How does an antibody grip a surface where positive charges sit among greasy side chains? That is the problem posed by this mostly helical site on RelE, an addiction module toxin from the Bacteroidota/Chlorobiota group. Its lysines and arginines are costly to pull out of water, while the leucines beside them favor being covered.

The target sequence is: MKVHLIRKETIQAYTLKNARSKSSFRLWLTAIRFADWQAPEDIQDTFGAADLLGNGSNRVVFDIGGNNYRMICKYAFGEKQVHLFVCWIGTHAAYDKLCKHNEQYTVNLY

The starting antibody Fv is: VH: EVQLVQSGGGLVKPGGSLRLSCAASGITFSDAYMSWVRQAPGKGLEWVSVIDSGGDTGYADSVKGRFTISRDNSKNTLYLQMNSLRAEDTAVYYCARTNNDDDDDDALDYWGQGTLVTVSS VL: DIQMTQSPSSLSASVGDRVTITCRASQSILNYLNWYQQKPGKAPKLLIYATNKLQSGVPSRFSGSGSETEFTLTISSLHPDDFATYYCQQTSLLAPVTFGQGTKVEIK

In silico complex, binder last:
Amino acid sequence: MKVHLIRKETIQAYTLKNARSKSSFRLWLTAIRFADWQAPEDIQDTFGAADLLGNGSNRVVFDIGGNNYRMICKYAFGEKQVHLFVCWIGTHAAYDKLCKHNEQYTVNLY
Amino acid sequence: EVQLVQSGGGLVKPGGSLRLSCAASGITFSDAYMSWVRQAPGKGLEWVSVIDSGGDTGYADSVKGRFTISRDNSKNTLYLQMNSLRAEDTAVYYCARTNNDDDDDDALDYWGQGTLVTVSS
Amino acid sequence: DIQMTQSPSSLSASVGDRVTITCRASQSILNYLNWYQQKPGKAPKLLIYATNKLQSGVPSRFSGSGSETEFTLTISSLHPDDFATYYCQQTSLLAPVTFGQGTKVEIK
Repeated sequence: MKVHLIRKETIQAYTLKNARSKSSFRLWLTAIRFADWQAPEDIQDTFGAADLLGNGSNRVVFDIGGNNYRMICKYAFGEKQVHLFVCWIGTHAAYDKLCKHNEQYTVNLY
Repeated sequence: EVQLVQSGGGLVKPGGSLRLSCAASGITFSDAYMSWVRQAPGKGLEWVSVIDSGGDTGYADSVKGRFTISRDNSKNTLYLQMNSLRAEDTAVYYCARTNNDDDDDDALDYWGQGTLVTVSS
Repeated sequence: DIQMTQSPSSLSASVGDRVTITCRASQSILNYLNWYQQKPGKAPKLLIYATNKLQSGVPSRFSGSGSETEFTLTISSLHPDDFATYYCQQTSLLAPVTFGQGTKVEIK
């Protein structure tokens, strides 16, 4: 199934404030265009380092620019497409802080 | 002085394969983001592919699944492996450094000399 | 996808003329627009990035302006060395990178 991202504009707004991240997010967005996912595990076929959070959260964490940035998305597998919602973007350090308080499962900045 | 020296072009039949090379000097290649851009004869510029310093890659829709960008940091060399070539892939192919500074990481600030690829029966 | 349309497709001008080239985007690209110069048989050369920022080594007679969907490259006083084709490039994250079709500048 094709991936429908909600929203590319959220990512662009982040890169306006974090210009060095722009090229890394472009690579991620390019890979999403070719994604064909039938189940959450298929996300890792496109993004090998992606971390499926589990616990019924329907969330995945992407590594952006290696160890520089993290992006948390919520997925919903529909009949004809996967909906992927951007929940949070930040640095690796900010992600570690979220995890100390178990906020990675619930944060919704956007 | 930054130099990007290209090689590996030529004439190939449809369905064939070809590998382009781009040797870099005057930059820290291992930190560089690198792109391929092509120009069909008498036509404008078309972005083809990009590779970041960590080896993550991106492709234009027209080449995805047929072309593979890669890098060898020990040789300061960028590659483009082109498979299942078609007549519409006929172009001059340029390697370029993608600017990854604070202002715009996608500007192409240094270019190779170009390599002609002709796909013809 | 984002279409980039340049105008004019070609022009002729005399040394010393002010030349303006327009690039129009099919949707907003904020300020993510670059300008390149290409001489026959040569690779393109970056002139301007981020709409209005002059690349190192580029003469100050080149300038860029615009935002969102309409952008201009201006050569304040045309030199013989400025005979070339000029391309705009959008690098918005909302769509794949695309170039304008080019504007050929010929010197009378």

All structures and binding outcomes here are computational predictions, and none has been checked by experiment. Residues are numbered sequentially along each chain, without an antibody numbering scheme.

At the start, heavy-chain Asp106 forms salt bridges with target Lys22 and Arg26, and heavy-chain Asp102 pairs with target Arg20. Light-chain Leu93 nestles among target Gln12, Thr15, Lys22, Arg26 and Leu29, while heavy-chain Val50 and Asp52 lie against target Leu27. Each step applies script-chosen edits to the baseline, the best design so far.

What happens with heavy-chain Y33G and Y59N plus light-chain T91P?

Result: Predicted binding is far weaker. In the baseline, heavy-chain Tyr33 rests on target Ser23, and light-chain Thr91 hydrogen-bonds through its backbone to target Lys22 and Arg26. Glycine removes the ring and proline may distort that backbone, but the variant has no reliable placement, and the edits cannot be judged separately.

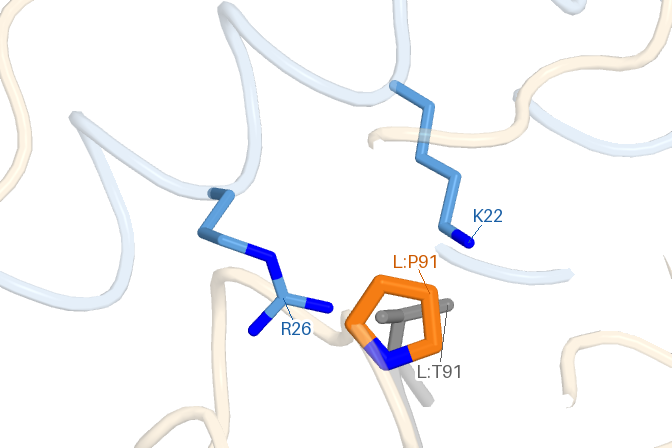
Light-chain T91P is overlaid on the baseline pose, with the old side chain gray, the new one orange, and target Lys22 and Arg26 blue. Here and below, any dashes link polar atoms that lie close in one sampled model; only those that persist from model to model count as bonds in the text.

What does light-chain L93F do on its own?

Result: Computed binding goes down sharply. Leucine fits among target Thr15, Leu29 and the long side chains of Lys22 and Arg26. Phenylalanine is also hydrophobic, yet it yields no dependable complex, suggesting that this hollow cannot take a larger, rigid ring.

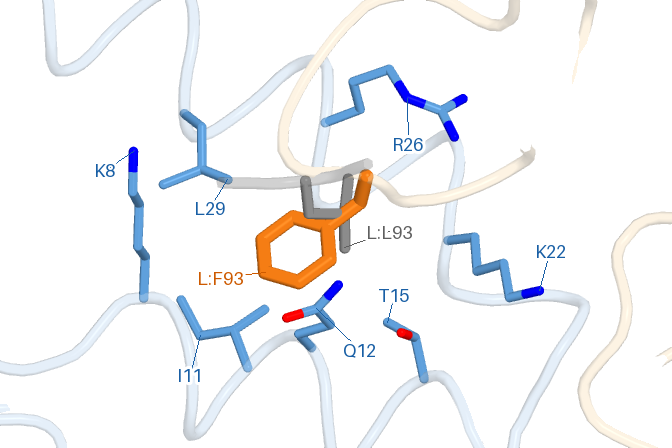
Light-chain L93F is shown among target residues including Thr15, Lys22, Arg26 and Leu29.

How do heavy-chain Y33D and Y59F fare with light-chain Y32H?

Result: Predicted binding is reduced. The edits replace the tyrosine against target Ser23 and the one covering target Gln12, Leu16 and Lys22. Smaller, more polar groups may cover these surfaces poorly, although the new arrangement is too uncertain to tell.

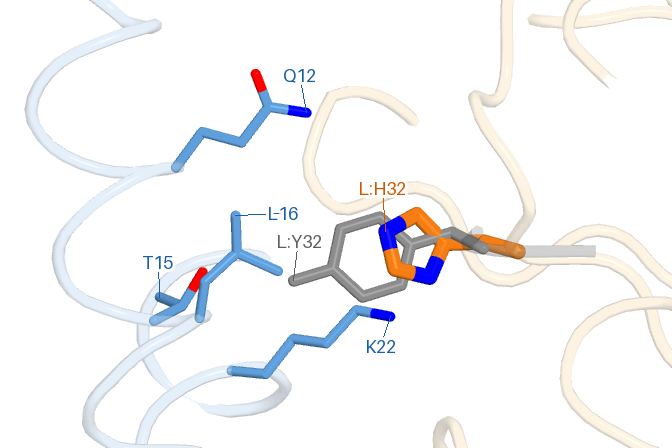
Light-chain Y32H appears beside target Gln12, Thr15, Leu16 and Lys22.

What about light-chain T91V, L93F and L94K together?

Result: The design is much less likely to bind, by the model, and finds no convincing position. L93F is already damaging alone. In addition, valine lacks the threonine hydroxyl that can bond to target Lys22, and lysine brings positive charge to where leucine lay against target Lys8, Glu9 and Gln12.

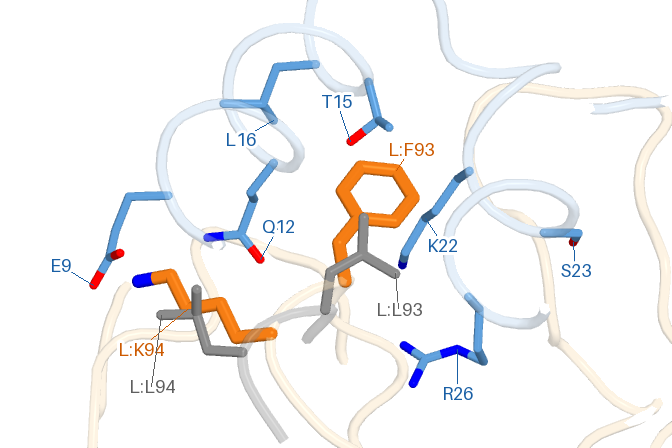
Light-chain L93F and L94K are overlaid near target Glu9, Gln12, Lys22 and Arg26.

Where does a step combining heavy-chain Y59H with light-chain L94F and V97H lead?

Result: It is expected to reduce affinity greatly. Light-chain Leu94 originally sits by target Lys8, Glu9 and Gln12, and light-chain Val97 by target Arg26. Rings at both positions may crowd the third light-chain loop, though no trustworthy structure emerges to confirm it.

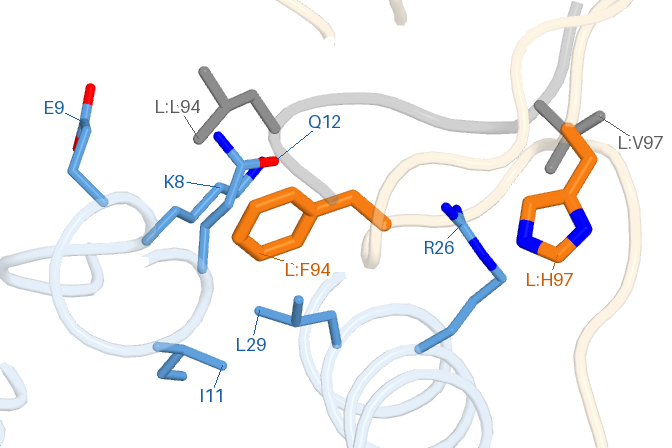
Light-chain L94F and V97H are overlaid near target Lys8, Glu9, Gln12 and Arg26.

What follows from heavy-chain D52R with light-chain S92T and L94Q?

Result: Predicted binding is greatly reduced. The original residues contact target Leu27, Gln12 and Lys8, among others, and the new contacts are unresolved. Swapping an acid for arginine near a basic surface is a plausible cost, as is disturbing the hydrogen bond from light-chain Ser92 to target Gln12.

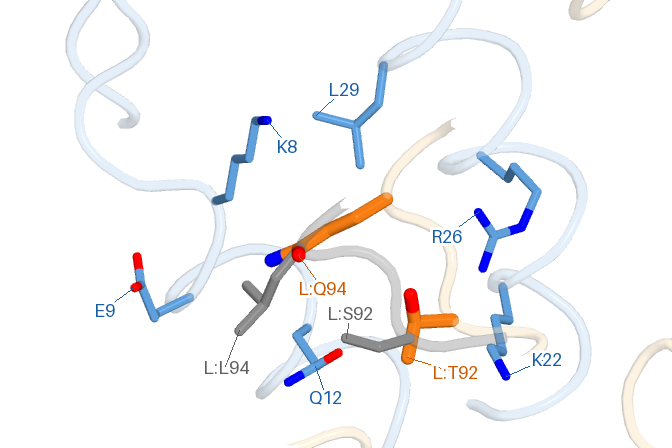
Light-chain L94Q and S92T are overlaid beside target Lys8, Gln12 and Arg26.

How does light-chain S92Y behave alone?

Result: Computed binding falls steeply. Serine hydrogen-bonds to target Gln12 while its backbone engages target Arg26. With tyrosine, the model cannot settle on a complex, perhaps because the hydroxyl now sits at the end of a ring too large for this spot.

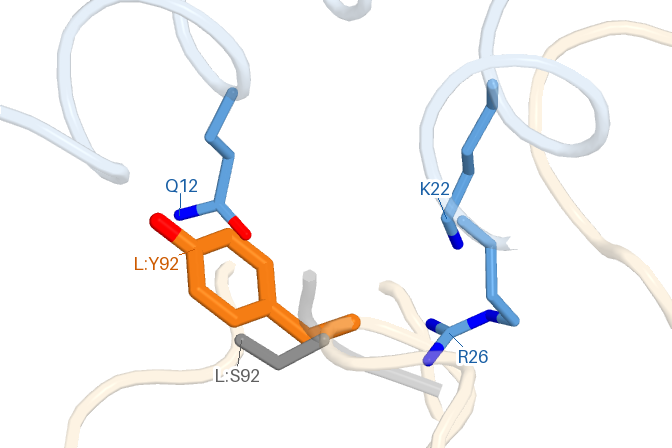
Light-chain S92Y is overlaid next to target Gln12, Lys22 and Arg26.

What if heavy-chain Y33W and D103E accompany light-chain P96V?

Result: By the model, binding becomes far less likely. Tryptophan adds bulk by target Ser23, glutamate lengthens a side chain that only grazes target Ala19, and valine replaces a proline against target Arg33. Losing proline could loosen its loop, but the uncertain geometry leaves the cause open.

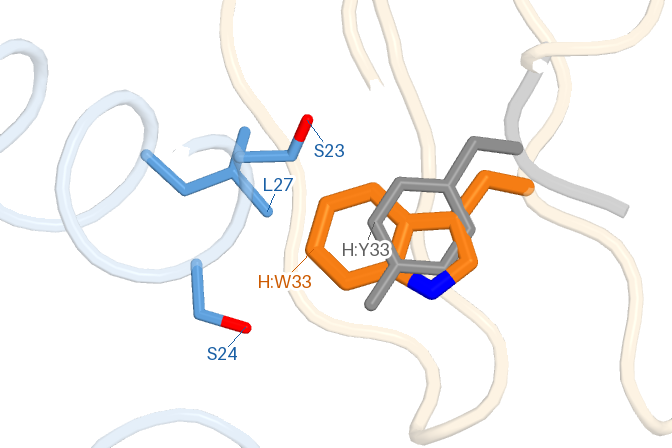
Heavy-chain Y33W is shown with target Ser23, Ser24 and Leu27.

What comes of heavy-chain D105Y with light-chain Y32D and P96R?

Result: Predicted binding is essentially unchanged, so the baseline stays. Heavy-chain Tyr105 lies against target Ala19 and hydrogen-bonds to target Arg20, and light-chain Asp32 forms a salt bridge with target Lys22. However, light-chain Arg96 gives up proline's contact with target Arg33, and heavy-chain Asp61 and Asp102 lose their salt bridges to target Arg33 and Arg20. Gains and losses appear to cancel.

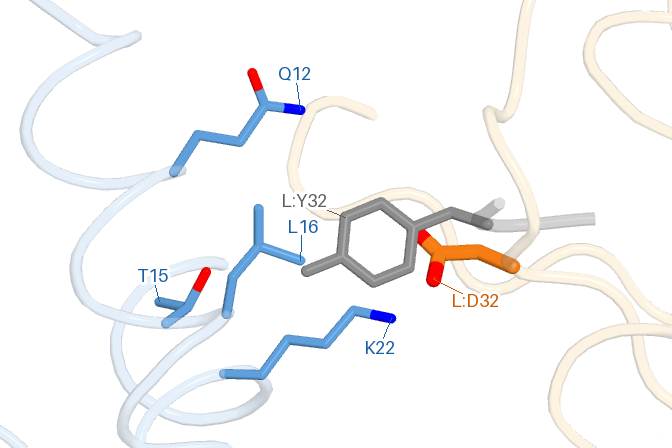
Light-chain Y32D is shown with target Gln12, Thr15, Leu16 and Lys22.

How does the design respond to heavy-chain G58Q and D102S plus light-chain L30I?

Result: Predicted binding is much weaker. Serine removes the charge paired with target Arg20, glutamine adds bulk near target Leu27 and Thr30, and isoleucine changes the branching against target Gln12 and Leu16. Any of these could matter, and no credible complex is available to distinguish them.

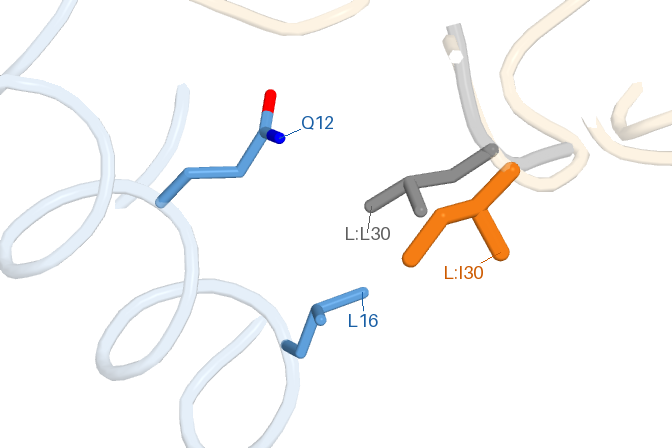
Light-chain L30I is overlaid beside target Gln12 and Leu16.

What do heavy-chain Y33A and D105Y do alongside light-chain S92Y?

Result: A large reduction in affinity is expected, with no clear placement on the target. S92Y, which replaces the serine bonded to target Gln12, does comparable harm alone. This step therefore says little about either heavy-chain edit.

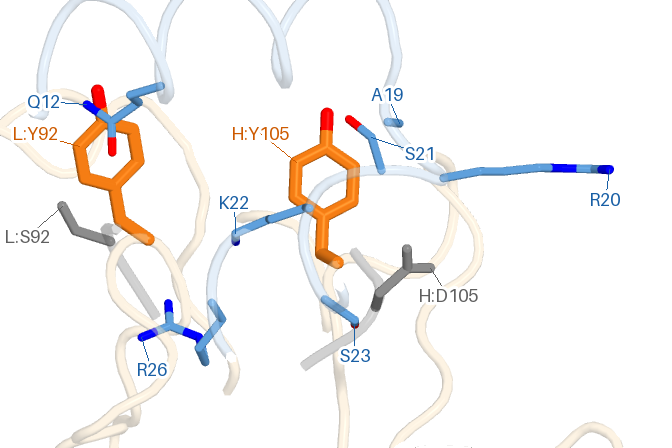
Light-chain S92Y and heavy-chain D105Y are overlaid near target Gln12, Ala19, Arg20 and Lys22.

What is the effect of the neighboring heavy-chain edits G58M and Y59L?

Result: Computed binding drops a long way. The original glycine and tyrosine only skim target Leu27, Thr30 and Phe34, and the variant's position is uncertain, so contacts do not explain the loss. Crowding or an altered loop shape is possible.

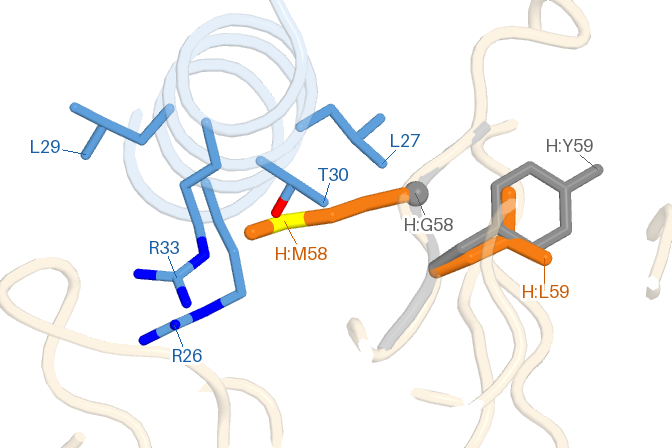
Heavy-chain G58M and Y59L are overlaid near target Leu27, Thr30 and Arg33.

What happens with heavy-chain S53Q and L108F?

Result: Predicted binding is improved, and both edits enter the baseline. Neither position makes a lasting target contact before or after, so the contacts offer no explanation. The larger side chains might support the binding loops indirectly.

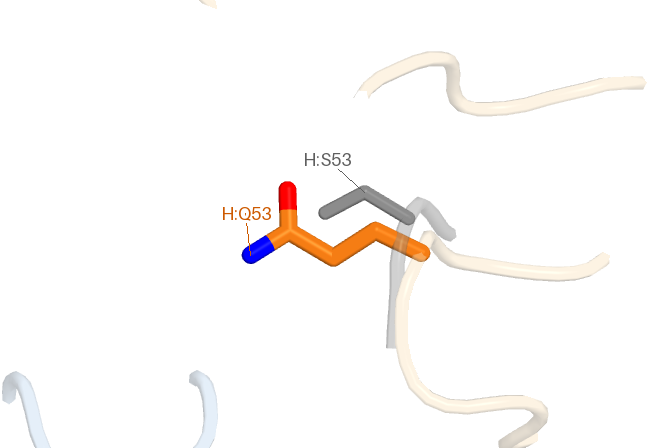
Heavy-chain S53Q is shown with no target residue close enough to draw.

How do heavy-chain G58A and T98E fare with light-chain Y32D?

Result: Computed binding goes up, and all three edits are carried forward. Heavy-chain Glu98 reaches target Arg26 with a salt bridge and Ser23 with a hydrogen bond, where threonine had no stable contact. Heavy-chain Ala58 sets its methyl against target Leu27 and Thr30. Light-chain Asp32 trades tyrosine's broad packing for a salt bridge to target Lys22.

Elsewhere, heavy-chain Asp103 pairs with target Arg20 and heavy-chain Gln53 bonds to the backbone of target Gly65, while light-chain Leu30 eases away from target Gln12 and Leu16. Better charge matching and a snugger fit are likely contributors, but no single edit can take the credit.

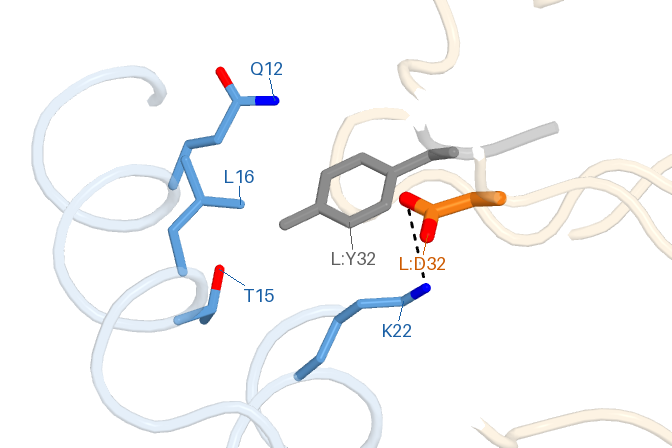
Light-chain Y32D appears near target Gln12, Thr15, Leu16 and Lys22.

What does pairing heavy-chain Y33A with light-chain L30P do?

Result: The design is less likely to bind, by the model. In this baseline, heavy-chain Tyr33 lies against target Ser23 and hydrogen-bonds to Ser24. Alanine hardly reaches Ser23, and proline loses leucine's faint contacts. The antibody shifts, gaining contacts around target Ala19 and Arg20 but losing some at Leu27, Thr30 and Gly65, apparently a poor exchange.

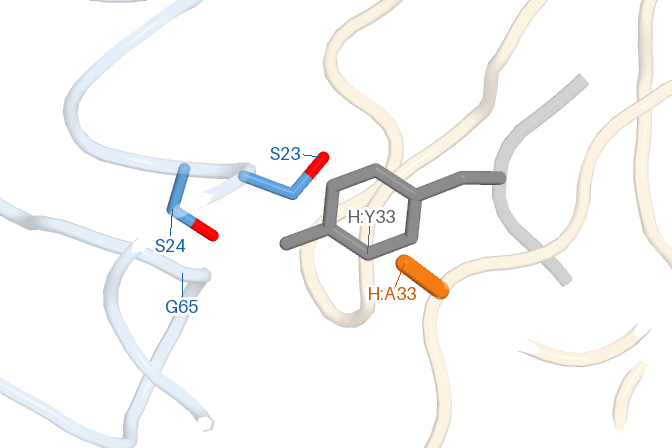
Heavy-chain Y33A is shown with target Ser23, Ser24 and Gly65.

What about heavy-chain Y33W together with Q53S?

Result: Predicted binding is weaker. Tryptophan spreads over target Ser23, Ser24 and Leu27 but drops the hydrogen bond to Ser24, and the return to serine removes the bond to target Gly65. The extra packing seems not to repay these losses, though either edit could be responsible.

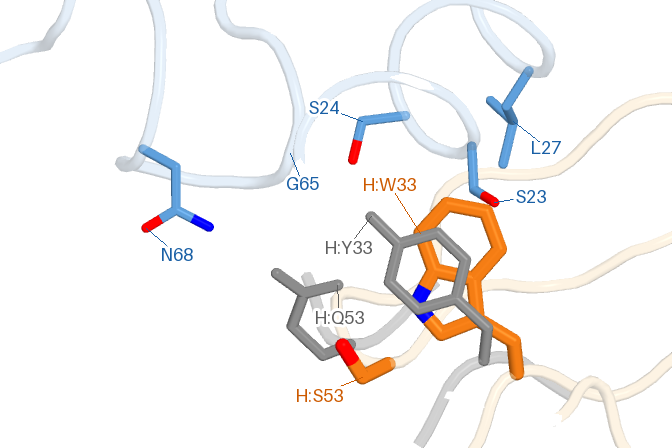
Heavy-chain Y33W and Q53S appear with target Ser23, Ser24, Leu27, Gly65 and Asn68.

How does heavy-chain D56N compare with the baseline?

Result: Computed binding stays about level, and the edit is not kept. Aspartate and asparagine both merely brush target Leu27 and Asp63, with asparagine also skimming Gly66. The charge at this peripheral position seems to matter little.

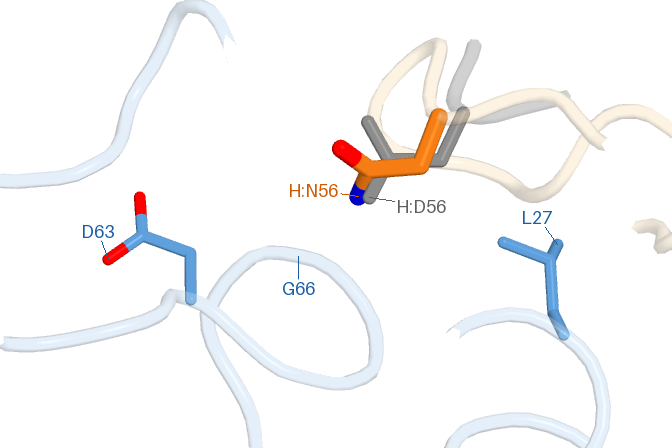
Heavy-chain D56N is shown near target Leu27, Asp63 and Gly66.

What does heavy-chain Y33M do on its own?

Result: Predicted binding is far stronger, and this becomes the baseline. Methionine keeps the contact with target Ser23 and extends to Leu27. The gain comes despite losing the hydrogen bond to target Ser24 and the one from heavy-chain Gln53 to target Gly65. Tryptophan also reaches that leucine, so contact alone is probably not the explanation. A slim, flexible chain may fit the space more comfortably than a ring.

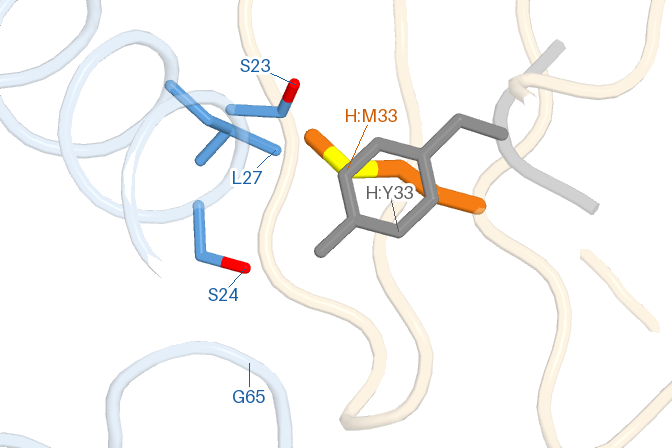
Heavy-chain Y33M is shown with target Ser23, Ser24, Leu27 and Gly65.

This design is the best overall, with predicted binding greatly improved over the start. It carries heavy-chain Y33M, S53Q, G58A, T98E and L108F, plus light-chain Y32D.

Its sequence is: VH: EVQLVQSGGGLVKPGGSLRLSCAASGITFSDAMMSWVRQAPGKGLEWVSVIDQGGDTAYADSVKGRFTISRDNSKNTLYLQMNSLRAEDTAVYYCARENNDDDDDDAFDYWGQGTLVTVSS VL: DIQMTQSPSSLSASVGDRVTITCRASQSILNDLNWYQQKPGKAPKLLIYATNKLQSGVPSRFSGSGSETEFTLTISSLHPDDFATYYCQQTSLLAPVTFGQGTKVEIK

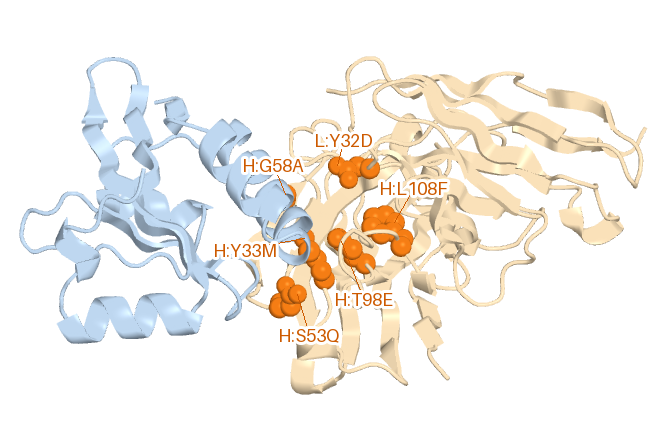
The final complex has the target in pale blue, the binder in pale orange, and side chains that differ from the start as orange spheres.

For this target, the predictions favor acids placed within reach of its basic side chains. Heavy-chain Glu98 and Asp106 meet target Arg26, heavy-chain Asp106 and light-chain Asp32 meet target Lys22, and heavy-chain Asp103 meets target Arg20. Light-chain Asp1 pairs with target Arg33.

They also favor nonaromatic, hydrophobic side chains that fit closely: light-chain Leu93 in the hollow by target Thr15 and Leu29, and heavy-chain Met33 and the small Ala58 around target Leu27. Methionine is the only improvement isolated by a single edit. Heavy-chain Gln53 and Phe108 help as a pair, for unclear reasons.

The clearest things to avoid are the bulky rings tried at light-chain positions 92 and 93, each of which sharply reduces predicted binding by itself. Long side chains at heavy-chain 58, tiny ones at heavy-chain 33, and replacements for light-chain Thr91 or Leu94 also look unfavorable, though that evidence comes only from combined edits.